# An antibody Fv against archaeal ribosomal protein uL29

The target is the large ribosomal subunit protein uL29 from Archaea: MSLLKANEIRRMTPEERERKLKELRDELMHERGVAAMGGAPVSPGRFRSLRTEIARILTVMAEEED

The starting Fv, with heavy (HC) and light (LC) chains each numbered sequentially, is: VH: QVQLQQSGPRLVRPSQTLSLTCAISGDSISFDQYFWSWIRQSPSRGLEWLGRTLAFVPGFNDYAVSVKSRITVNPDTSRNQFTLQLNSVTPEDTALYYCARNLDFGYSTDFHYWGQGTLVTVSS VL: QSALTQPASVSGSPGQSITISCTGTSSDIGKYKYVSWYQQHPDKAPKVLLYDVSKRPSGVSSRFSGSKSGNTASLTISGLQAEDQADYHCSSALSFRTLVFGGGTKLTVL

Here is the predicted structure of the unmutated complex.
Amino acid sequence: MSLLKANEIRRMTPEERERKLKELRDELMHERGVAAMGGAPVSPGRFRSLRTEIARILTVMAEEED
Amino acid sequence: QVQLQQSGPRLVRPSQTLSLTCAISGDSISFDQYFWSWIRQSPSRGLEWLGRTLAFVPGFNDYAVSVKSRITVNPDTSRNQFTLQLNSVTPEDTALYYCARNLDFGYSTDFHYWGQGTLVTVSS
Amino acid sequence: QSALTQPASVSGSPGQSITISCTGTSSDIGKYKYVSWYQQHPDKAPKVLLYDVSKRPSGVSSRFSGSKSGNTASLTISGLQAEDQADYHCSSALSFRTLVFGGGTKLTVL
Repeated sequence: MSLLKANEIRRMTPEERERKLKELRDELMHERGVAAMGGAPVSPGRFRSLRTEIARILTVMAEEED
Repeated sequence: QVQLQQSGPRLVRPSQTLSLTCAISGDSISFDQYFWSWIRQSPSRGLEWLGRTLAFVPGFNDYAVSVKSRITVNPDTSRNQFTLQLNSVTPEDTALYYCARNLDFGYSTDFHYWGQGTLVTVSS
Repeated sequence: QSALTQPASVSGSPGQSITISCTGTSSDIGKYKYVSWYQQHPDKAPKVLLYDVSKRPSGVSSRFSGSKSGNTASLTISGLQAEDQADYHCSSALSFRTLVFGGGTKLTVL
């Protein structure tokens, strides 16, 4: 699975970007919650992927603001 | 339990740089998805948001227009802390300075964890 | 300097309901749902009472409620108690990247 690209994010509505950002945040919280309860550690590869997608969404949202 | 502990000098001369540090315990700044902010308070201006950093996304900083030309907020992931530098201070920068964590990232304006506050006086 | 406008002071008697207003513009409160309220007792850091206009964090009394209409957000405190005597601050997003506070309101409980 490839990560969301900036151009794909630019085609989203503001509402779709916020929804996606919430989904990625919820996934981070889940991964951190599992690790805190003694489950499997957060995968570095998945963590980096989440970071990258979040950064792209935040960057596009900042570009769209004046 | 998340705690924010501030440190730094309480007296700064005009034209110098005000530097403060906020140390975080109970969480990791590099793995948190939250914004980390500096806010100050004075009798004449009330609460004033200055700027923030998102250490989770390196290089992502935002600053209030009123201080943008003079402010730097930096994460220090190796020491689990973040800093404020405010250059070229004047007596109008005298205030009680707080560090704080936003509840969420993005548009969030809620600050549920606050440092203890540092009263900084700018005076000759 | 763009600050949200709050009354400088309000007062009420124990048991009453009071409302504190926070007025901005169509570019902040009128545009964003990201409005928060803080209670601050003397010599203490502010404590969040409400976020996203009307949501209460765990541990905050249901006596605190919030709403907004147009460019004005409101904090209502019902069943006023002596310990509610404090300063109250509002905040709003100005943009995705920036935010602003109101000037603050001193609440006196008579």

None of these binders has been made or assayed, and all structures and outcomes are predictions.

## The heavy-chain loops and the target's helices

The first candidate, HC Val57Asp + HC Phe105Trp, ranks worse than the starting design, which remains the running best. Originally, HC Val57 in CDR-H2 rests on target Ala55, and HC Phe105 in CDR-H3 lies against target Arg25 and Ile54. The mutant cannot be placed reliably on the target. Either a charge beside a nonpolar residue or an oversized ring could be responsible.

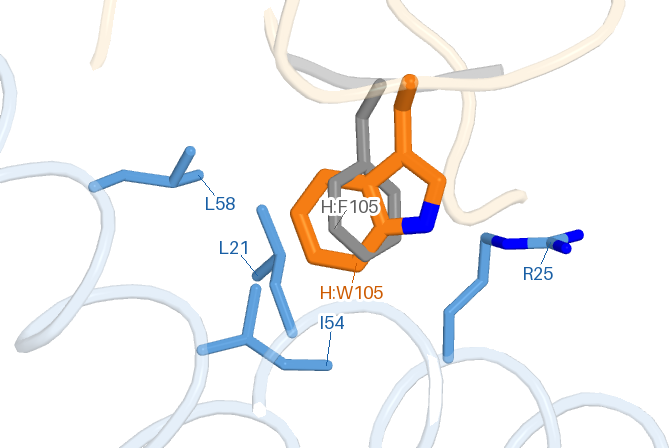
HC Phe105Trp near target Leu21, Arg25, Ile54 and Leu58, with the old side chain gray, the new one orange and target residues blue. Here and below, any dashes link polar atoms that lie close in one sampled model; the text follows the consensus of the predictions, so the two can differ.

HC Asp32Ser + HC Gln33Phe, in CDR-H1, comes out ahead in the prediction and becomes the running best. HC position 32 exchanges a salt bridge to target Arg32 for a hydrogen bond. Where HC Gln33 touched target Arg25 and Leu28, the phenyl ring meets Leu21, Arg25 and Ile54. Covering this largely nonpolar patch plausibly helps, although the two mutations' effects cannot be separated.

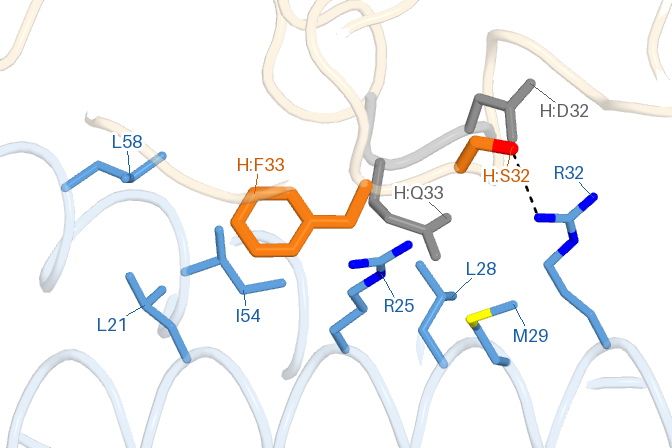
HC Asp32Ser + HC Gln33Phe with target Leu21, Arg25, Arg32 and Ile54.

## Around target Glu65 and Arg32

HC Tyr107Phe + LC Lys31Arg ranks about level with the running best and is not kept. Without its hydroxyl, the CDR-H3 ring loses its hydrogen bond to target Glu65 and settles against Leu21, Leu58 and Met61, perhaps an even trade. LC position 31 in CDR-L1 only grazes Glu65 either way, while LC Phe96 loses contact with target Ala62.

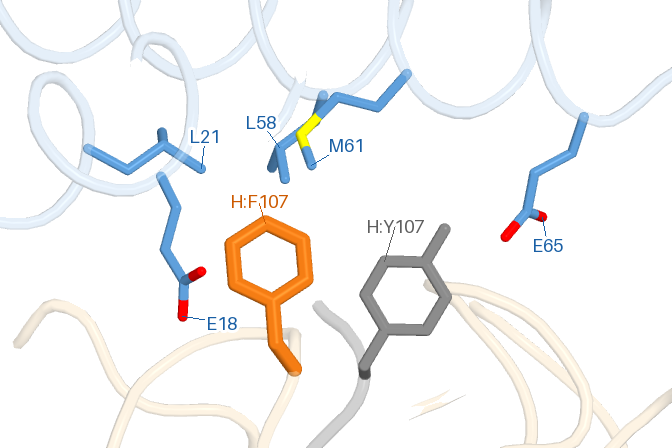
HC Tyr107Phe among target Leu21, Leu58, Met61 and Glu65.

The calculation disfavors HC Ser32Ile + HC Leu103Tyr, and the pair is dropped. Beforehand, HC Ser32 hydrogen-bonds to target Arg32, and HC Leu103 in CDR-H3 scarcely reaches target Arg25. An isoleucine side chain cannot make that bond, and tyrosine adds bulk, but with no dependable model of the complex the cause stays open.

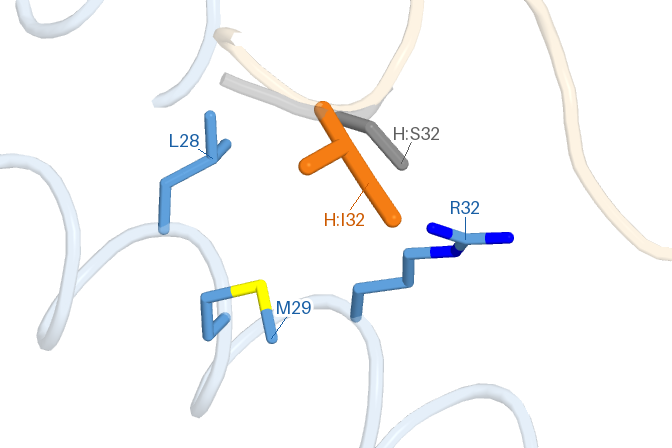
HC Ser32Ile beside target Leu28, Met29 and Arg32.

HC Asp27Asn + HC Leu54Asp comes out far behind in the prediction. The first mutation removes the CDR-H1 charge that pairs with target Arg32. The second puts a charge in CDR-H2, where leucine lightly brushed target Leu58. Either could be costly, but the mutant's binding geometry is too uncertain to interpret.

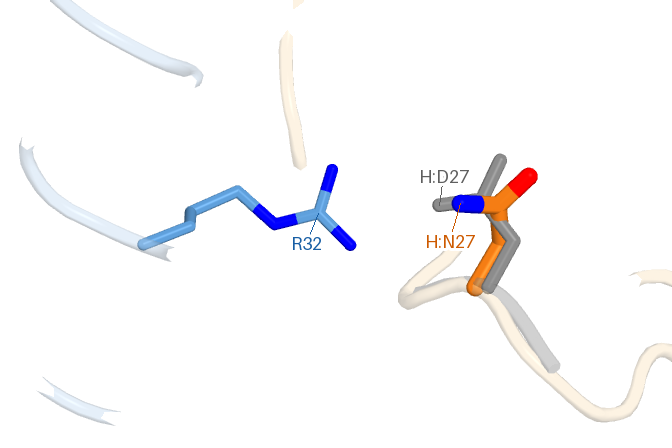
HC Asp27Asn, laid onto the earlier design's pose, with target Arg32.

HC Phe31Leu + HC Leu103Met is predicted to be harmless but brings no gain, so the running best stands. In CDR-H1, leucine still leans on target Arg32 but lacks the phenylalanine's backbone hydrogen bond to it and its contact with target Phe47. HC Met103 gains a backbone hydrogen bond to target Arg25, which may compensate.

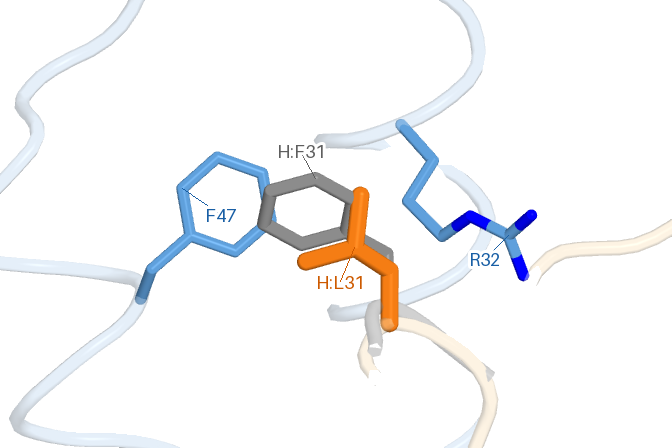
HC Phe31Leu next to target Arg32 and Phe47.

HC Tyr107Lys + LC Tyr32Arg leaves the ranking essentially unchanged and is set aside. HC position 107 gives up target Glu65 for a salt bridge with target Glu18. In CDR-L1, the tyrosine's hydrogen bond to Glu65 is replaced by one from arginine to that residue's backbone. This acidic region seems to accept several arrangements of polar partners.

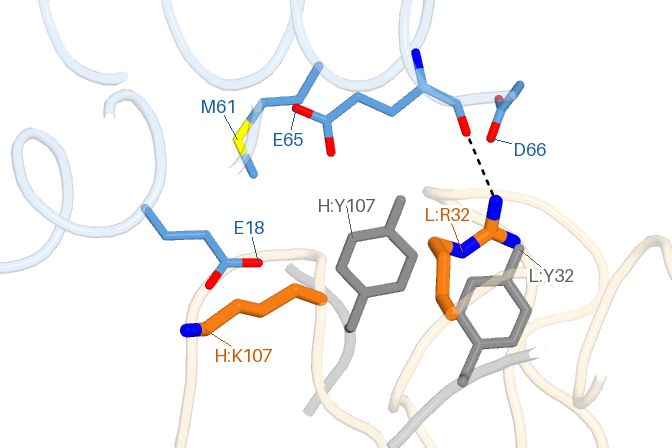
HC Tyr107Lys + LC Tyr32Arg with target Glu18, Met61, Glu65 and Asp66.

## The surface from target Leu21 to Phe47

HC Asp104Gly + HC Phe105Ala is superior by the score and is carried forward. Glycine gives up the salt bridge to target Arg25 and hardly contacts it. Alanine touches only target Leu21, whereas the ring also covered Lys22 and Arg25. Elsewhere, HC Phe31 gains target Ala40 and Pro41, and LC Tyr34 presses against target Glu18. A trimmer CDR-H3 may let the other loops seat better.

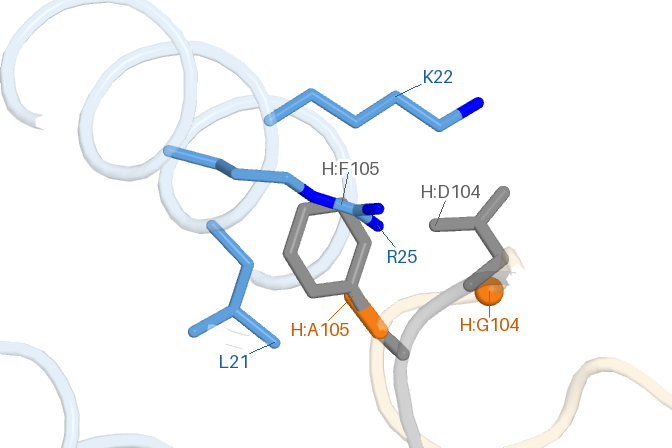
HC Asp104Gly + HC Phe105Ala opposite target Leu21, Lys22 and Arg25.

HC Ser32Asp + HC Phe33Ala ranks worse and is discarded. The salt bridge to target Arg32 returns, but the ring's packing against target Leu21, Arg25, Ile54 and Leu58 gives way to just a backbone hydrogen bond to Arg25. Other contacts shift toward target Ala55 and Ala62 and away from Leu28, Ala40 and Pro41. The restored charge pair apparently cannot make up for the missing ring.

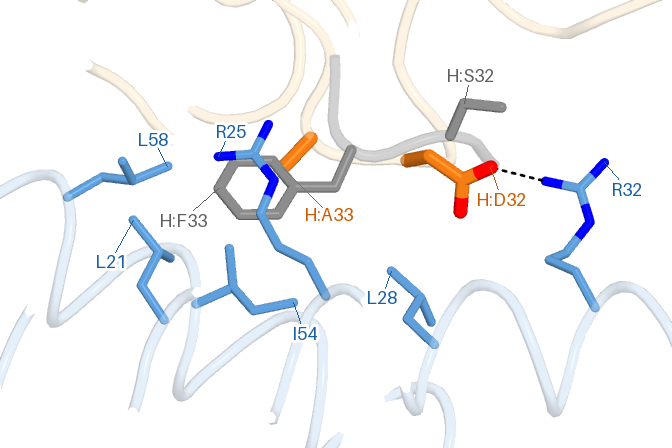
HC Ser32Asp + HC Phe33Ala with target Leu21, Arg25, Arg32, Ile54 and Leu58.

HC Asp27Gly + HC Phe31Leu is strongly disfavored by the calculation. Glycine loses the salt bridge to target Arg32 and makes no lasting contact. Leucine stays against target Arg32 and Phe47 but loses Ala40, Pro41 and the backbone hydrogen bond, while HC Phe56 picks up target Leu50. Because this leucine was tolerated in an earlier background, suspicion falls on the loss of HC Asp27.

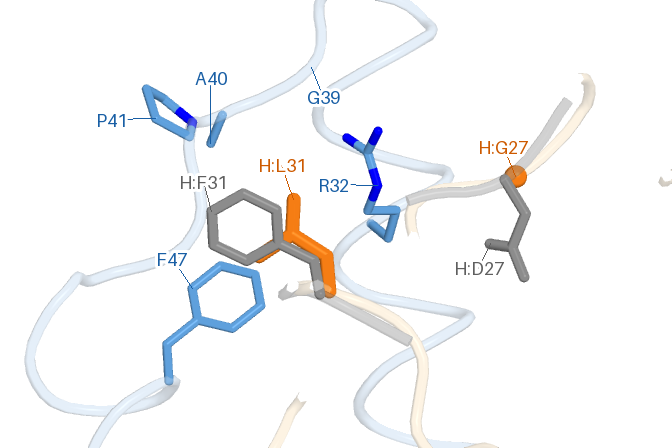
HC Asp27Gly + HC Phe31Leu near target Arg32, Ala40, Pro41 and Phe47.

On its own, HC Phe31Met is predicted to be helpful, and it joins the running best. Methionine preserves the backbone hydrogen bond to target Arg32 and the packing against Arg32 and Phe47, while releasing Ala40 and Pro41. A flexible chain may fit more comfortably, but the contacts alone do not explain the gain.

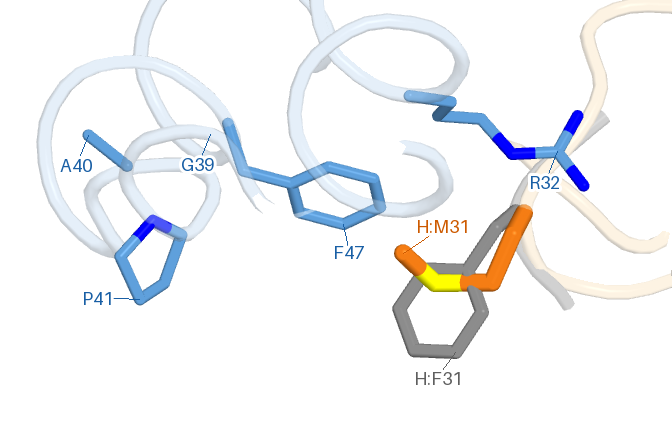
HC Phe31Met with target Arg32, Ala40, Pro41 and Phe47.

## The base of CDR-H3

HC Leu103Asn is neutral in the prediction and is not adopted. Both residues hydrogen-bond to target Arg25 through their backbone, which may be why the side chain matters little in this exchange.

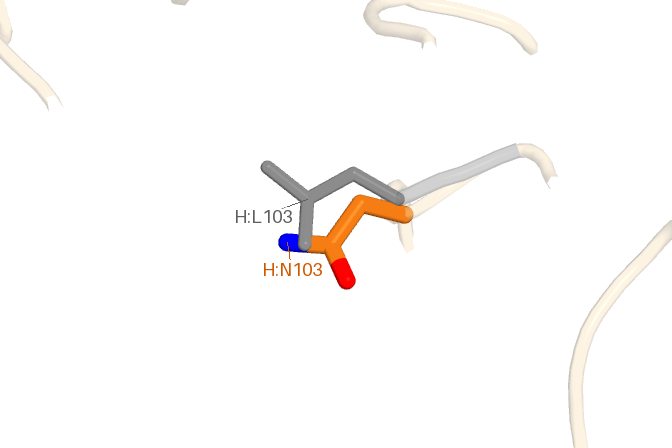
HC Leu103Asn, with no target residue close enough to draw.

HC Asn102Thr + HC Leu103Asn ranks better and becomes the running best. HC position 102 has no persistent target contact before or after, and HC position 103 keeps its backbone bond to target Arg25. Farther away, HC Met31 gains target Val42. Since HC Leu103Asn alone was neutral, the threonine is implicated, by itself or with its neighbor, perhaps through the shape of the loop.

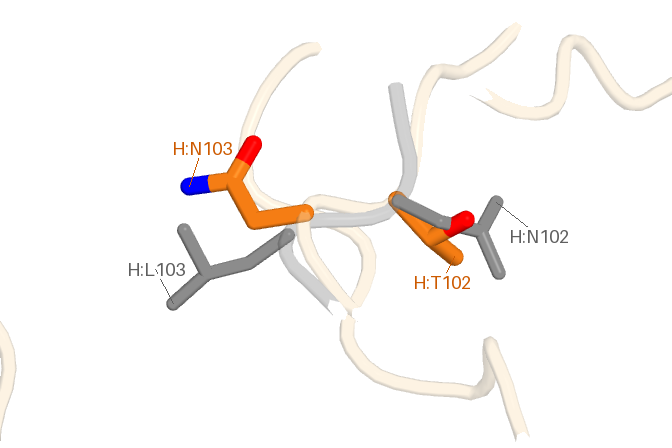
HC Asn102Thr + HC Leu103Asn, with no target residue near enough to show.

## The patch around target Ile54 and Leu58

HC Phe33Leu + LC Lys31Arg is far inferior by the score. Leucine retains target Arg25 and Ile54 but loses Leu21, Leu58 and the backbone bond to Arg25. Also gone are HC Gly104's bond to Arg25 and the packing of HC Phe35 against Leu58 and of LC Tyr34 against target Glu18. LC Arg31 forms a salt bridge with target Glu65 and was tolerated in an earlier pair, so the lost ring is the likelier cause.

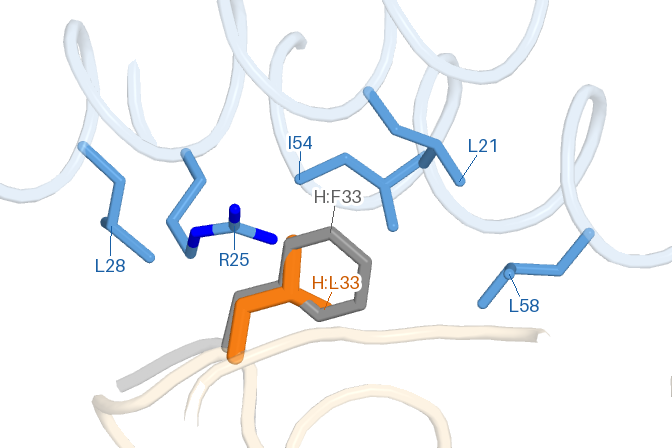
HC Phe33Leu among target Leu21, Arg25, Leu28, Ile54 and Leu58.

HC Phe33Trp + HC Phe56Gln is predicted to be very harmful. Tryptophan spreads onto target Leu28, Arg51 and Ala55 but gives up Leu21 and the backbone bond to Arg25. In CDR-H2, HC Phe56 covered target Leu28, Phe47, Arg51 and Ile54, with a backbone bond to Arg51, whereas glutamine merely skims Arg51. LC Arg97 gains target Ala62, but HC Asp27 loses its salt bridge, HC Met31 its contact with target Val42, and LC Tyr34 its hydrogen bond to target Glu18. Crowding by one ring, loss of the other, or both may unseat the interface.

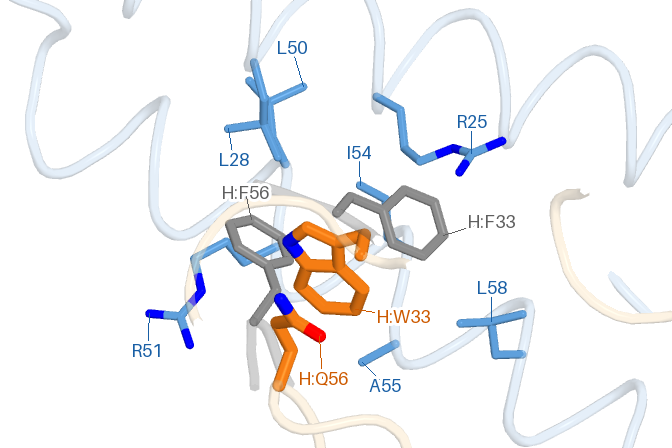
HC Phe33Trp + HC Phe56Gln with target Arg25, Leu28, Arg51, Ile54 and Leu58.

## The interface as a whole

The best design carries HC Phe31Met + Asp32Ser + Gln33Phe + Asn102Thr + Leu103Asn + Asp104Gly + Phe105Ala, with LC unchanged. It ranks far better than the start, and its interface is modelled with confidence.

Its sequence is: VH: QVQLQQSGPRLVRPSQTLSLTCAISGDSISMSFYFWSWIRQSPSRGLEWLGRTLAFVPGFNDYAVSVKSRITVNPDTSRNQFTLQLNSVTPEDTALYYCARTNGAGYSTDFHYWGQGTLVTVSS VL: QSALTQPASVSGSPGQSITISCTGTSSDIGKYKYVSWYQQHPDKAPKVLLYDVSKRPSGVSSRFSGSKSGNTASLTISGLQAEDQADYHCSSALSFRTLVFGGGTKLTVL

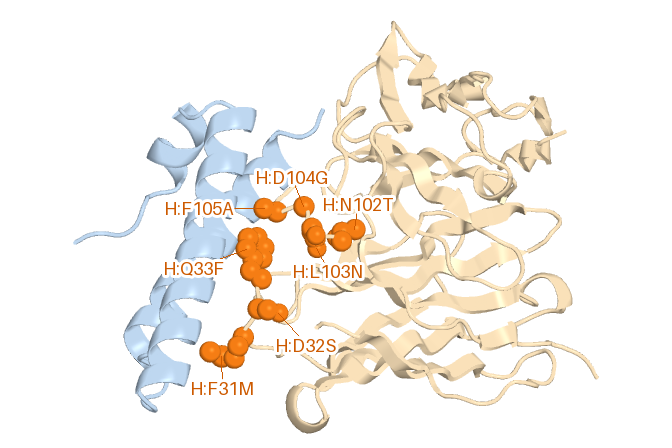
The final complex, with the target pale blue, the binder pale orange and side chains that differ from the start as orange spheres.

The predictions favor an aromatic core on the target's helices: phenylalanine at HC 33 against Leu21, Arg25, Ile54 and Leu58, and another at HC 56 against Leu28, Phe47, Arg51 and Ile54. HC Val57, HC Phe60 and LC Phe96 extend this nonpolar surface, though the last two were never varied. Around target Arg32, the favored set is an acid at HC 27, methionine at HC 31 and serine at HC 32. CDR-H3 fares best with threonine at HC 102, small residues at HC 104 and 105, and backbone hydrogen bonds to target Arg25. The positions facing target Glu18 and Glu65 appear more permissive.

The calculation argues against removing the HC Asp27 charge, replacing either core phenylalanine, or putting aspartate at HC 54 or 57, although each of these warnings rests on paired mutations. Nor does it reliably reward an added salt bridge, particularly when core packing is lost at the same time.